Engineer: The target is a pyridoxamine 5'-phosphate oxidase family protein from a Chloroflexota bacterium: MTSPRAGRPHMPGYGIATGQEGILPWEWAQKRLENTRNYFVVSSRPDGRPHVMPVWALWLDGLLWFSTARTSTKARNLLANPQISVAVEHGDEAVILEGTAIVEEDHDVLEPVWAAYKAKYEWDVTGESMFFVTPRLVFAFIESSEQFAATATRWRFL

The starting antibody Fv, with each chain numbered sequentially, is: VH: QVQLVQSGAEVKKPGSSVKVSCKASGGNTFLLTISWVRQAPGQGLEWMGGIVTISDKANYAQKFQGRVTITADESTSTAYMELSSLRSEDTAVYYCARRKLDTSSLALFYWGRGTLVTVSS VL: DIQMTQSPSTLSASVGDRVTITCRASEGIDSSFAWYQQKPGKAPKLLIYKASTLQSGVPSRFSGSRSGTEFTLTISSLQPDDFATYYCQQKRPGLYTFGGGTKVEIK

Predicted starting complex, target first:
Amino acid sequence: MTSPRAGRPHMPGYGIATGQEGILPWEWAQKRLENTRNYFVVSSRPDGRPHVMPVWALWLDGLLWFSTARTSTKARNLLANPQISVAVEHGDEAVILEGTAIVEEDHDVLEPVWAAYKAKYEWDVTGESMFFVTPRLVFAFIESSEQFAATATRWRFL
Amino acid sequence: QVQLVQSGAEVKKPGSSVKVSCKASGGNTFLLTISWVRQAPGQGLEWMGGIVTISDKANYAQKFQGRVTITADESTSTAYMELSSLRSEDTAVYYCARRKLDTSSLALFYWGRGTLVTVSS
Amino acid sequence: DIQMTQSPSTLSASVGDRVTITCRASEGIDSSFAWYQQKPGKAPKLLIYKASTLQSGVPSRFSGSRSGTEFTLTISSLQPDDFATYYCQQKRPGLYTFGGGTKVEIK
Repeated sequence: MTSPRAGRPHMPGYGIATGQEGILPWEWAQKRLENTRNYFVVSSRPDGRPHVMPVWALWLDGLLWFSTARTSTKARNLLANPQISVAVEHGDEAVILEGTAIVEEDHDVLEPVWAAYKAKYEWDVTGESMFFVTPRLVFAFIESSEQFAATATRWRFL
Repeated sequence: QVQLVQSGAEVKKPGSSVKVSCKASGGNTFLLTISWVRQAPGQGLEWMGGIVTISDKANYAQKFQGRVTITADESTSTAYMELSSLRSEDTAVYYCARRKLDTSSLALFYWGRGTLVTVSS
Repeated sequence: DIQMTQSPSTLSASVGDRVTITCRASEGIDSSFAWYQQKPGKAPKLLIYKASTLQSGVPSRFSGSRSGTEFTLTISSLQPDDFATYYCQQKRPGLYTFGGGTKVEIK
């Protein structure tokens, strides 16, 4: 997978730097996506009201995987509208992913994902379908008066 | 928008091997899974095998077990199929194919244009 | 390997005819079933996935249905562009299986 295209978020009035100097490397975001324990997933209800819930998730080879009951509100929302946002739990080094969430039911794909989930959380989800998130945009922010405007970064996939 | 670009046609002698490549370009180039399907002249589609890239696990149709090796490299978005001990019956067009990554389906949405492999003495 | 029995192997029809193609799986009941169209010298093109969902850009005259292990592709009113070979396909753990194909020819 080629690296996504790095740039700046559109945040007029925040003094966000306009040049390439200070852009975070994609590896900075990947480490946080890999190493975070809890994530917040955001989905849309049929009437447009947002729904936010914590999940356990895995970053594997450029995709984010999570398990949830198919009857849960987040699963029903995502089955109707696959648009999703995911934030890592840390606000001081924020990584926010936007993309689409699709149910995976193919055990050929899921077997290594179940193994990694068990390794990360010591919790066995073998046999369960899981969602995978394909990123479209990723944002990163460092909460620091010295770094915020200089290092704010957006990665675009596709 | 993703395209699967395959290596060019090959002419091979019986007993040799061929290795065909398949590179994803444009759109989302992550493979996740790649299938290889061949079609002999005047014949139907025949699945040879496929690979899951996150585990590097390949599965093969029973007919090809022992002669085919499928590999992939996500860093270059390229999959490979190598068929050994070639026979005249292996003359066929070899396709790679991939699912979509934004649709919950295992169907093969994207196909390469095919690579003609001719086995003749 | 799992067998997919596709029938008929060849079908002669006229423009405007209703065409029905059938695939029967020896076993398996999951929704990973698809139909493809192939014209000479071209790669296959996905028509229908999940047994009945039309791929984007496929005309509404195409439809798919399922009854148990029997899957049906229907063309409600055959058009000149529809003379082609059609393949069904099923996915199971570690295995994709194609039907033998149905060539739709002009009568």

Analyst: Every structure and effect on binding here is a computed prediction, plausible but unmeasured.

Engineer: What does heavy-chain I54→L do in CDR-H2?

Analyst: Predicted binding is improved, so this candidate becomes the running best. Isoleucine rests against target D61 and P112, whereas leucine keeps D61 and trades P112 for W65. Branching farther from the backbone probably helps it meet that aromatic ring.

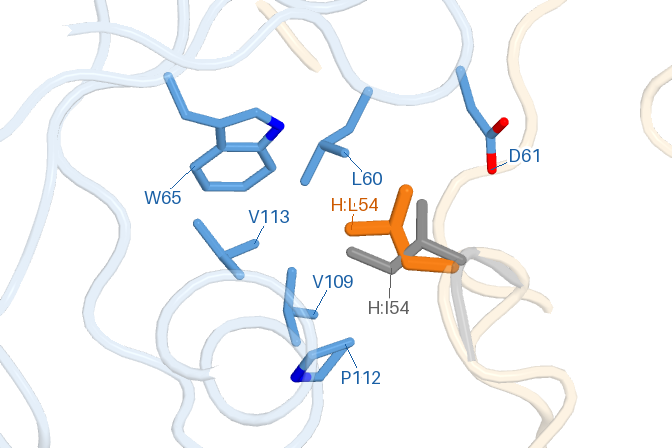
Heavy-chain I54→L, with the old side chain gray, the new one orange and target residues, including D61, W65 and P112, blue. The close-ups each come from a single predicted structure, whose polar contacts are dashed; some don't hold up in repeat predictions, and the text doesn't count them.

Engineer: On top of that, how about heavy-chain F30→R in CDR-H1?

Analyst: It ranks higher and is carried forward. Phenylalanine lies against target M1, D61 and L63. Arginine stays against L63 and hydrogen-bonds to the D61 backbone, and its positive charge may suit this acidic loop. Elsewhere, heavy-chain K57 gains a salt bridge to target E111, while heavy-chain E74 loses its backbone hydrogen bond to target M1.

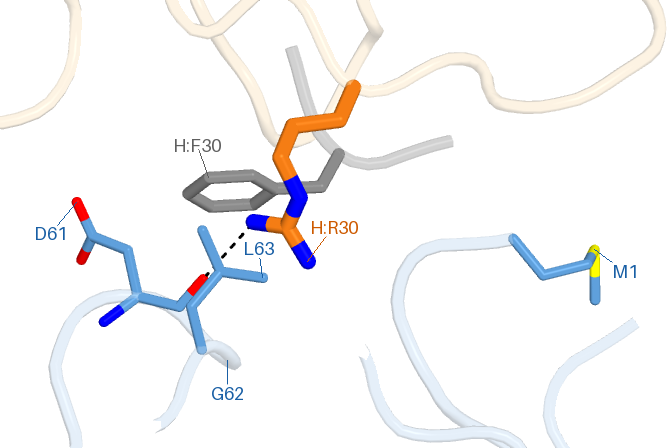
Heavy-chain F30→R beside target M1, D61, G62 and L63.

Engineer: And light-chain G94→A in CDR-L3?

Analyst: Predicted binding is sharply reduced, so glycine stays. The backbone hydrogen bond to target D108 survives, but the antibody shifts on the target. The added methyl group may be awkward here, though the contact itself doesn't explain the drop.

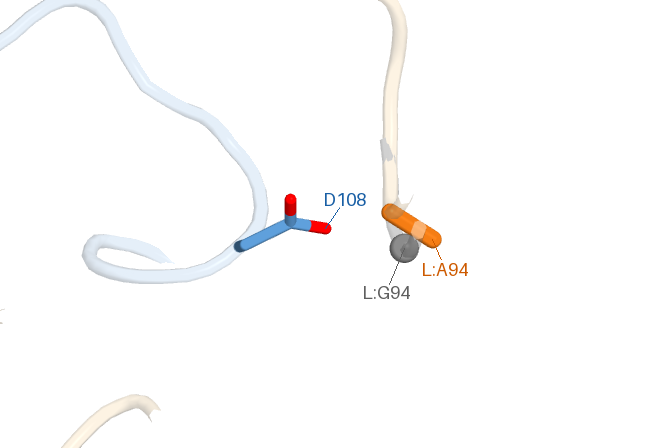
Light-chain G94→A beside target D108.

Engineer: What happens with heavy-chain T33→I in CDR-H1?

Analyst: It underperforms the running best in silico and is dropped. Threonine only grazes target D106 and V109, while isoleucine settles against V109. Heavy-chain L31 gains contact with target L63 and W65, and heavy-chain R99 gains a salt bridge to target D106, but heavy-chain L32 loses V109. The larger side chain may displace its neighbor at a cost the new contacts don't repay.

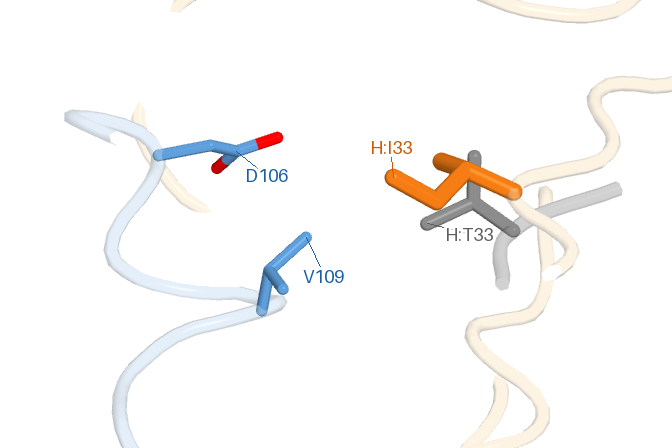
Heavy-chain T33→I with target D106 and V109.

Engineer: How does heavy-chain R99→N fare in CDR-H3?

Analyst: It ranks far lower, and arginine is retained. Arginine forms a salt bridge with target E104, and with asparagine the antibody cannot be placed reliably. A short, neutral side chain presumably lacks both the reach and the charge for that pairing.

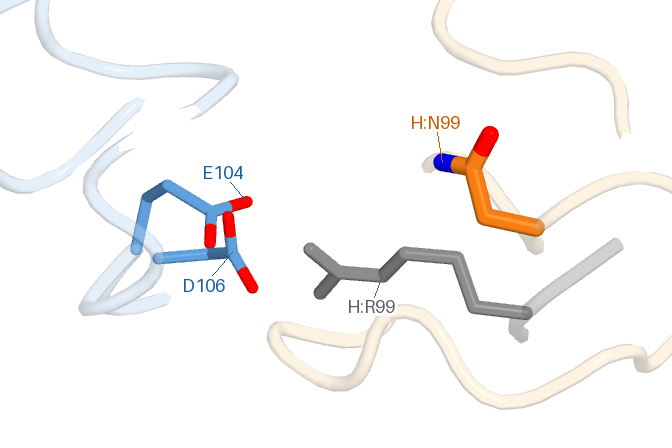
Heavy-chain R99→N with target E104 and D106.

Engineer: What about heavy-chain T33→L + heavy-chain V52→N + light-chain K91→R?

Analyst: This candidate is predicted to destabilize the complex greatly and is set aside. In the running best, heavy-chain T33 skims target D106 and V109, heavy-chain V52 in CDR-H2 sits against target D108 and V109, and light-chain K91 in CDR-L3 forms salt bridges with target D106 and D108. The candidate has no dependable binding geometry. Extra bulk, lost hydrophobic contact or a reshaped positive group could each matter, and their effects cannot be separated.

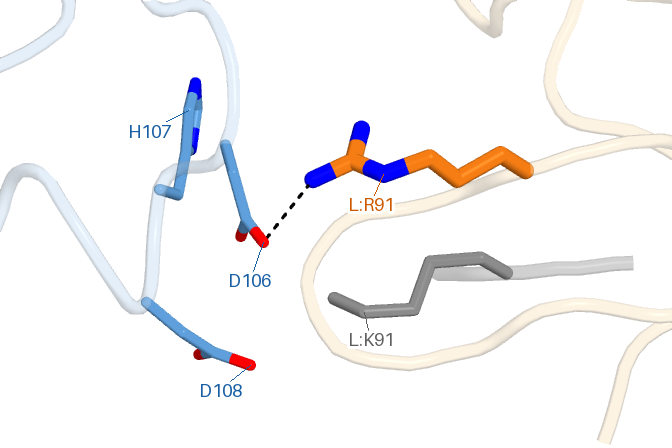
Light-chain K91→R with target D106, H107 and D108.

Engineer: What comes of light-chain P93→K in CDR-L3?

Analyst: It is expected to reduce affinity substantially, so proline stays. Proline brushes target D108, while lysine finds no lasting partner. Heavy-chain E74 and L101 gain backbone hydrogen bonds to target M1 and T134 respectively, but heavy-chain K57 loses its salt bridge to target E111. Proline's rigidity may help shape the loop facing D108.

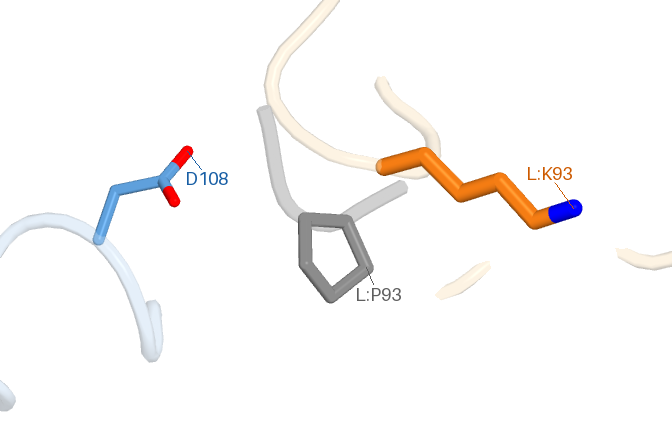
Light-chain P93→K near target D108.

Engineer: And heavy-chain I34→V in CDR-H1?

Analyst: It outperforms the running best in silico and takes its place. Neither side chain holds a contact with the target, although heavy-chain E74, in the framework, regains its backbone hydrogen bond to target M1. The benefit is probably indirect, perhaps through how the loop sits.

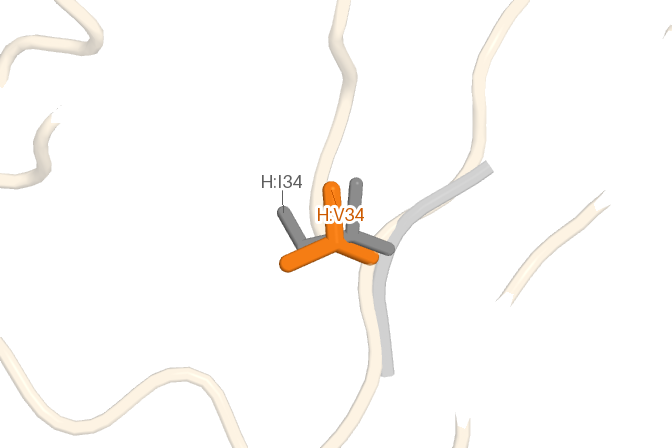
Heavy-chain I34→V, with no target residue close enough to draw.

Engineer: What does light-chain S32→H do in CDR-L1?

Analyst: It is expected to enhance affinity, and it is kept. Serine has no consistent partner, whereas the longer histidine hydrogen-bonds to target E105. Light-chain K50 also gains a salt bridge to E105, so engaging this glutamate plausibly explains the gain.

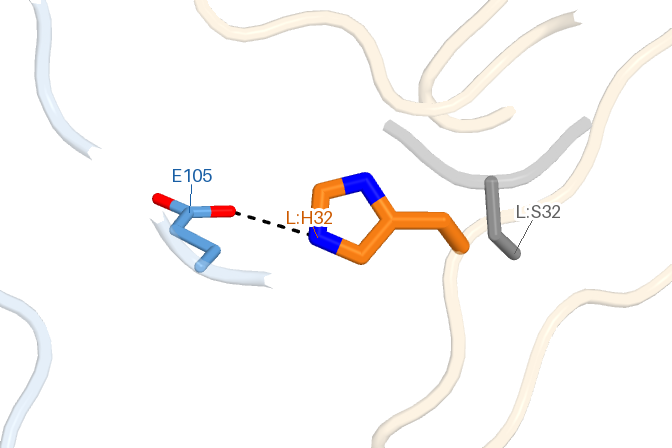
Light-chain S32→H beside target E105.

Engineer: Back in CDR-H1, how does heavy-chain R30→Q compare?

Analyst: It ranks lower, so arginine remains. Glutamine preserves both the hydrogen bond to the target D61 backbone and the contact with target L63, so those alone don't explain arginine's advantage. Heavy-chain L54 picks up target P112, while light-chain K50 loses its salt bridge to target E105. That loss or the missing positive charge may contribute.

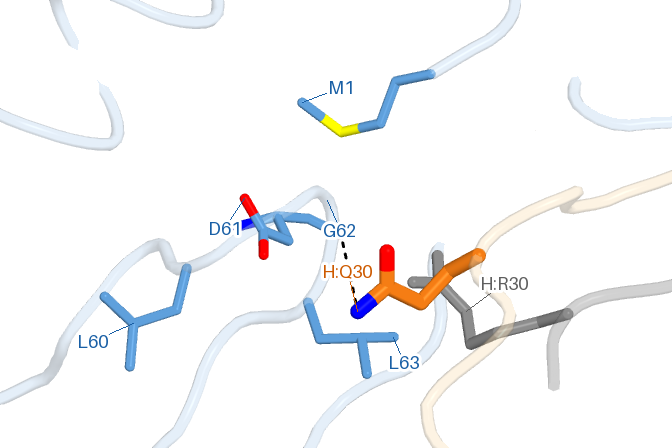
Heavy-chain R30→Q with target M1, L60, D61, G62 and L63.

Engineer: What about heavy-chain K100→D + D102→E + F109→Y, all in CDR-H3?

Analyst: Together they are predicted to stabilize the complex, giving a new running best. Heavy-chain positions 100 and 109 have no persistent target contact before or after, and heavy-chain 102 only skims target I102 with either side chain. The contacts don't explain the gain, and no single edit can take the credit.

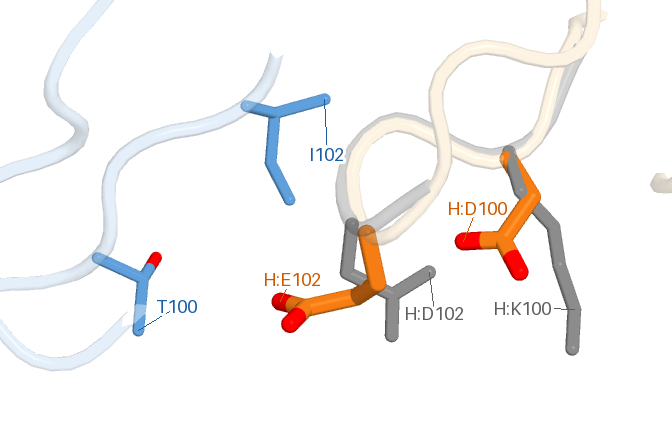
Heavy-chain K100→D + D102→E with target T100 and I102.

Engineer: In the same loop, what does heavy-chain L101→E do?

Analyst: Predicted binding is greatly reduced, and leucine stays. Both residues make only glancing contact with target I102 and F132, and in this candidate heavy-chain E74 ends up near the like-charged target D61. That repulsion, or a carboxylate facing hydrophobic residues on an acidic target, may be responsible.

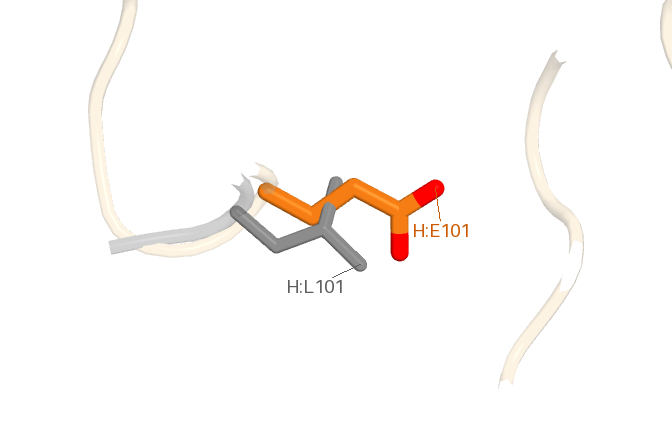
Heavy-chain L101→E, with no target residue near enough to be drawn.

Engineer: And heavy-chain R30→H + heavy-chain E102→D + light-chain K50→N?

Analyst: Predicted binding is essentially unchanged, so the running best stands. There, heavy-chain R30 lies against target M1 and L63 and hydrogen-bonds to the backbones of target D61 and G62. Histidine keeps all but the G62 bond. Heavy-chain 102 still grazes target I102, and light-chain N50, in CDR-L2, gives up the salt bridge to target E105. New contacts from heavy-chain L32 to target W65 and heavy-chain L54 to target P112 may offset the losses.

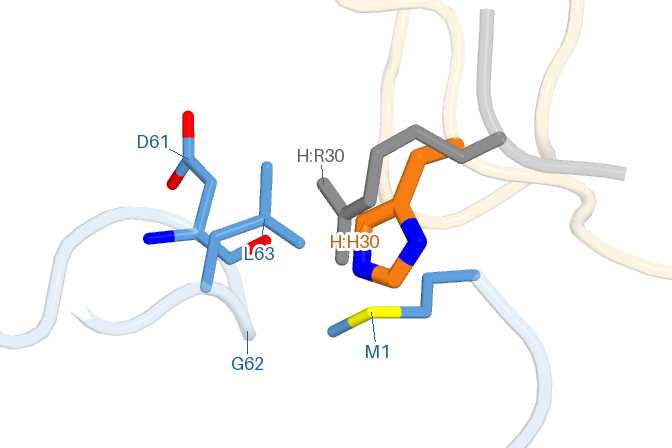
Heavy-chain R30→H with target M1, D61, G62 and L63.

Engineer: How does light-chain G94→S fare?

Analyst: It ranks about level with the running best and isn't adopted. Serine keeps the backbone hydrogen bond to target D108 and adds another through its hydroxyl. The position can therefore hold a side chain, and this bond may repay a cost that alanine cannot.

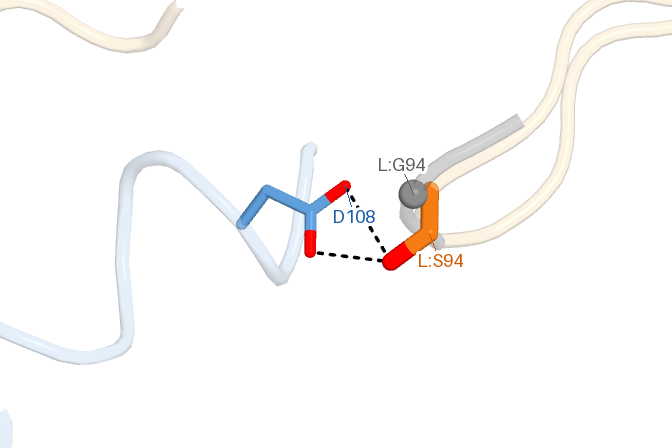
Light-chain G94→S beside target D108.

Engineer: What happens with heavy-chain L54→E?

Analyst: It underperforms by a wide margin in silico, so leucine is retained. Leucine nestles against target D61 and W65, while glutamate leaves the antibody's placement uncertain. It probably sacrifices hydrophobic contact with the tryptophan and brings a negative charge toward the aspartate.

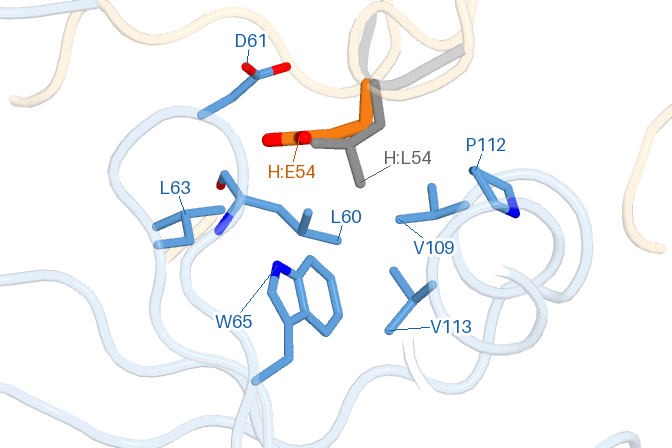
Heavy-chain L54→E laid onto the earlier design's pose, with target residues including D61, W65 and P112.

Engineer: Which design is best overall?

Analyst: The one carrying heavy-chain F30→R + I34→V + I54→L + K100→D + D102→E + F109→Y and light-chain S32→H. It ranks far higher than the start, and its interface is predicted with confidence.

Its sequence is: VH: QVQLVQSGAEVKKPGSSVKVSCKASGGNTRLLTVSWVRQAPGQGLEWMGGIVTLSDKANYAQKFQGRVTITADESTSTAYMELSSLRSEDTAVYYCARRDLETSSLALYYWGRGTLVTVSS VL: DIQMTQSPSTLSASVGDRVTITCRASEGIDSHFAWYQQKPGKAPKLLIYKASTLQSGVPSRFSGSRSGTEFTLTISSLQPDDFATYYCQQKRPGLYTFGGGTKVEIK

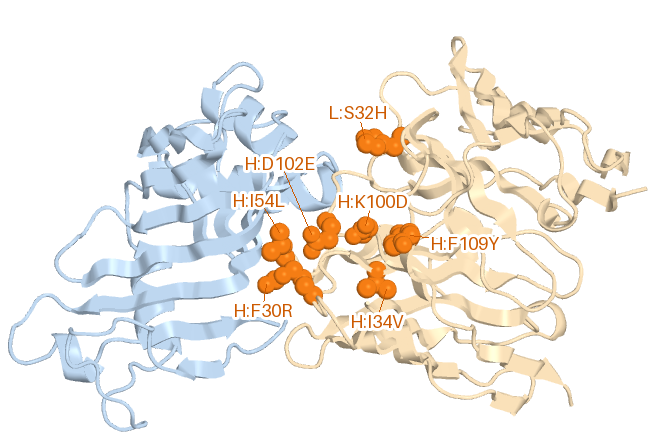
The whole final complex, with the target pale blue, the antibody pale orange and side chains that differ from the start as orange spheres.

Engineer: What does this target want from a binder?

Analyst: The predictions favor positive charges and hydrogen-bond donors along its acidic stretch: heavy-chain R99 for target E104, light-chain H32 for target E105, and light-chain K91 for target D106 and D108. Light-chain K50 also pairs with E105, though it is dispensable in one combination. Near target D108, they favor light-chain P93 followed by glycine or serine.

They also favor hydrophobic side chains, with heavy-chain L54 against target W65 and heavy-chain L32 and V52 against target V109. At the target's D61 to L63 loop, heavy-chain 30 does better as arginine than as phenylalanine or glutamine, with histidine tolerated alongside other edits.

The predictions argue against glutamate at heavy-chain 54 or 101, asparagine at heavy-chain 99, isoleucine at heavy-chain 33, lysine at light-chain 93 and alanine at light-chain 94. Even on this acidic surface, a charge's value appears to depend on where it sits and what it can reach.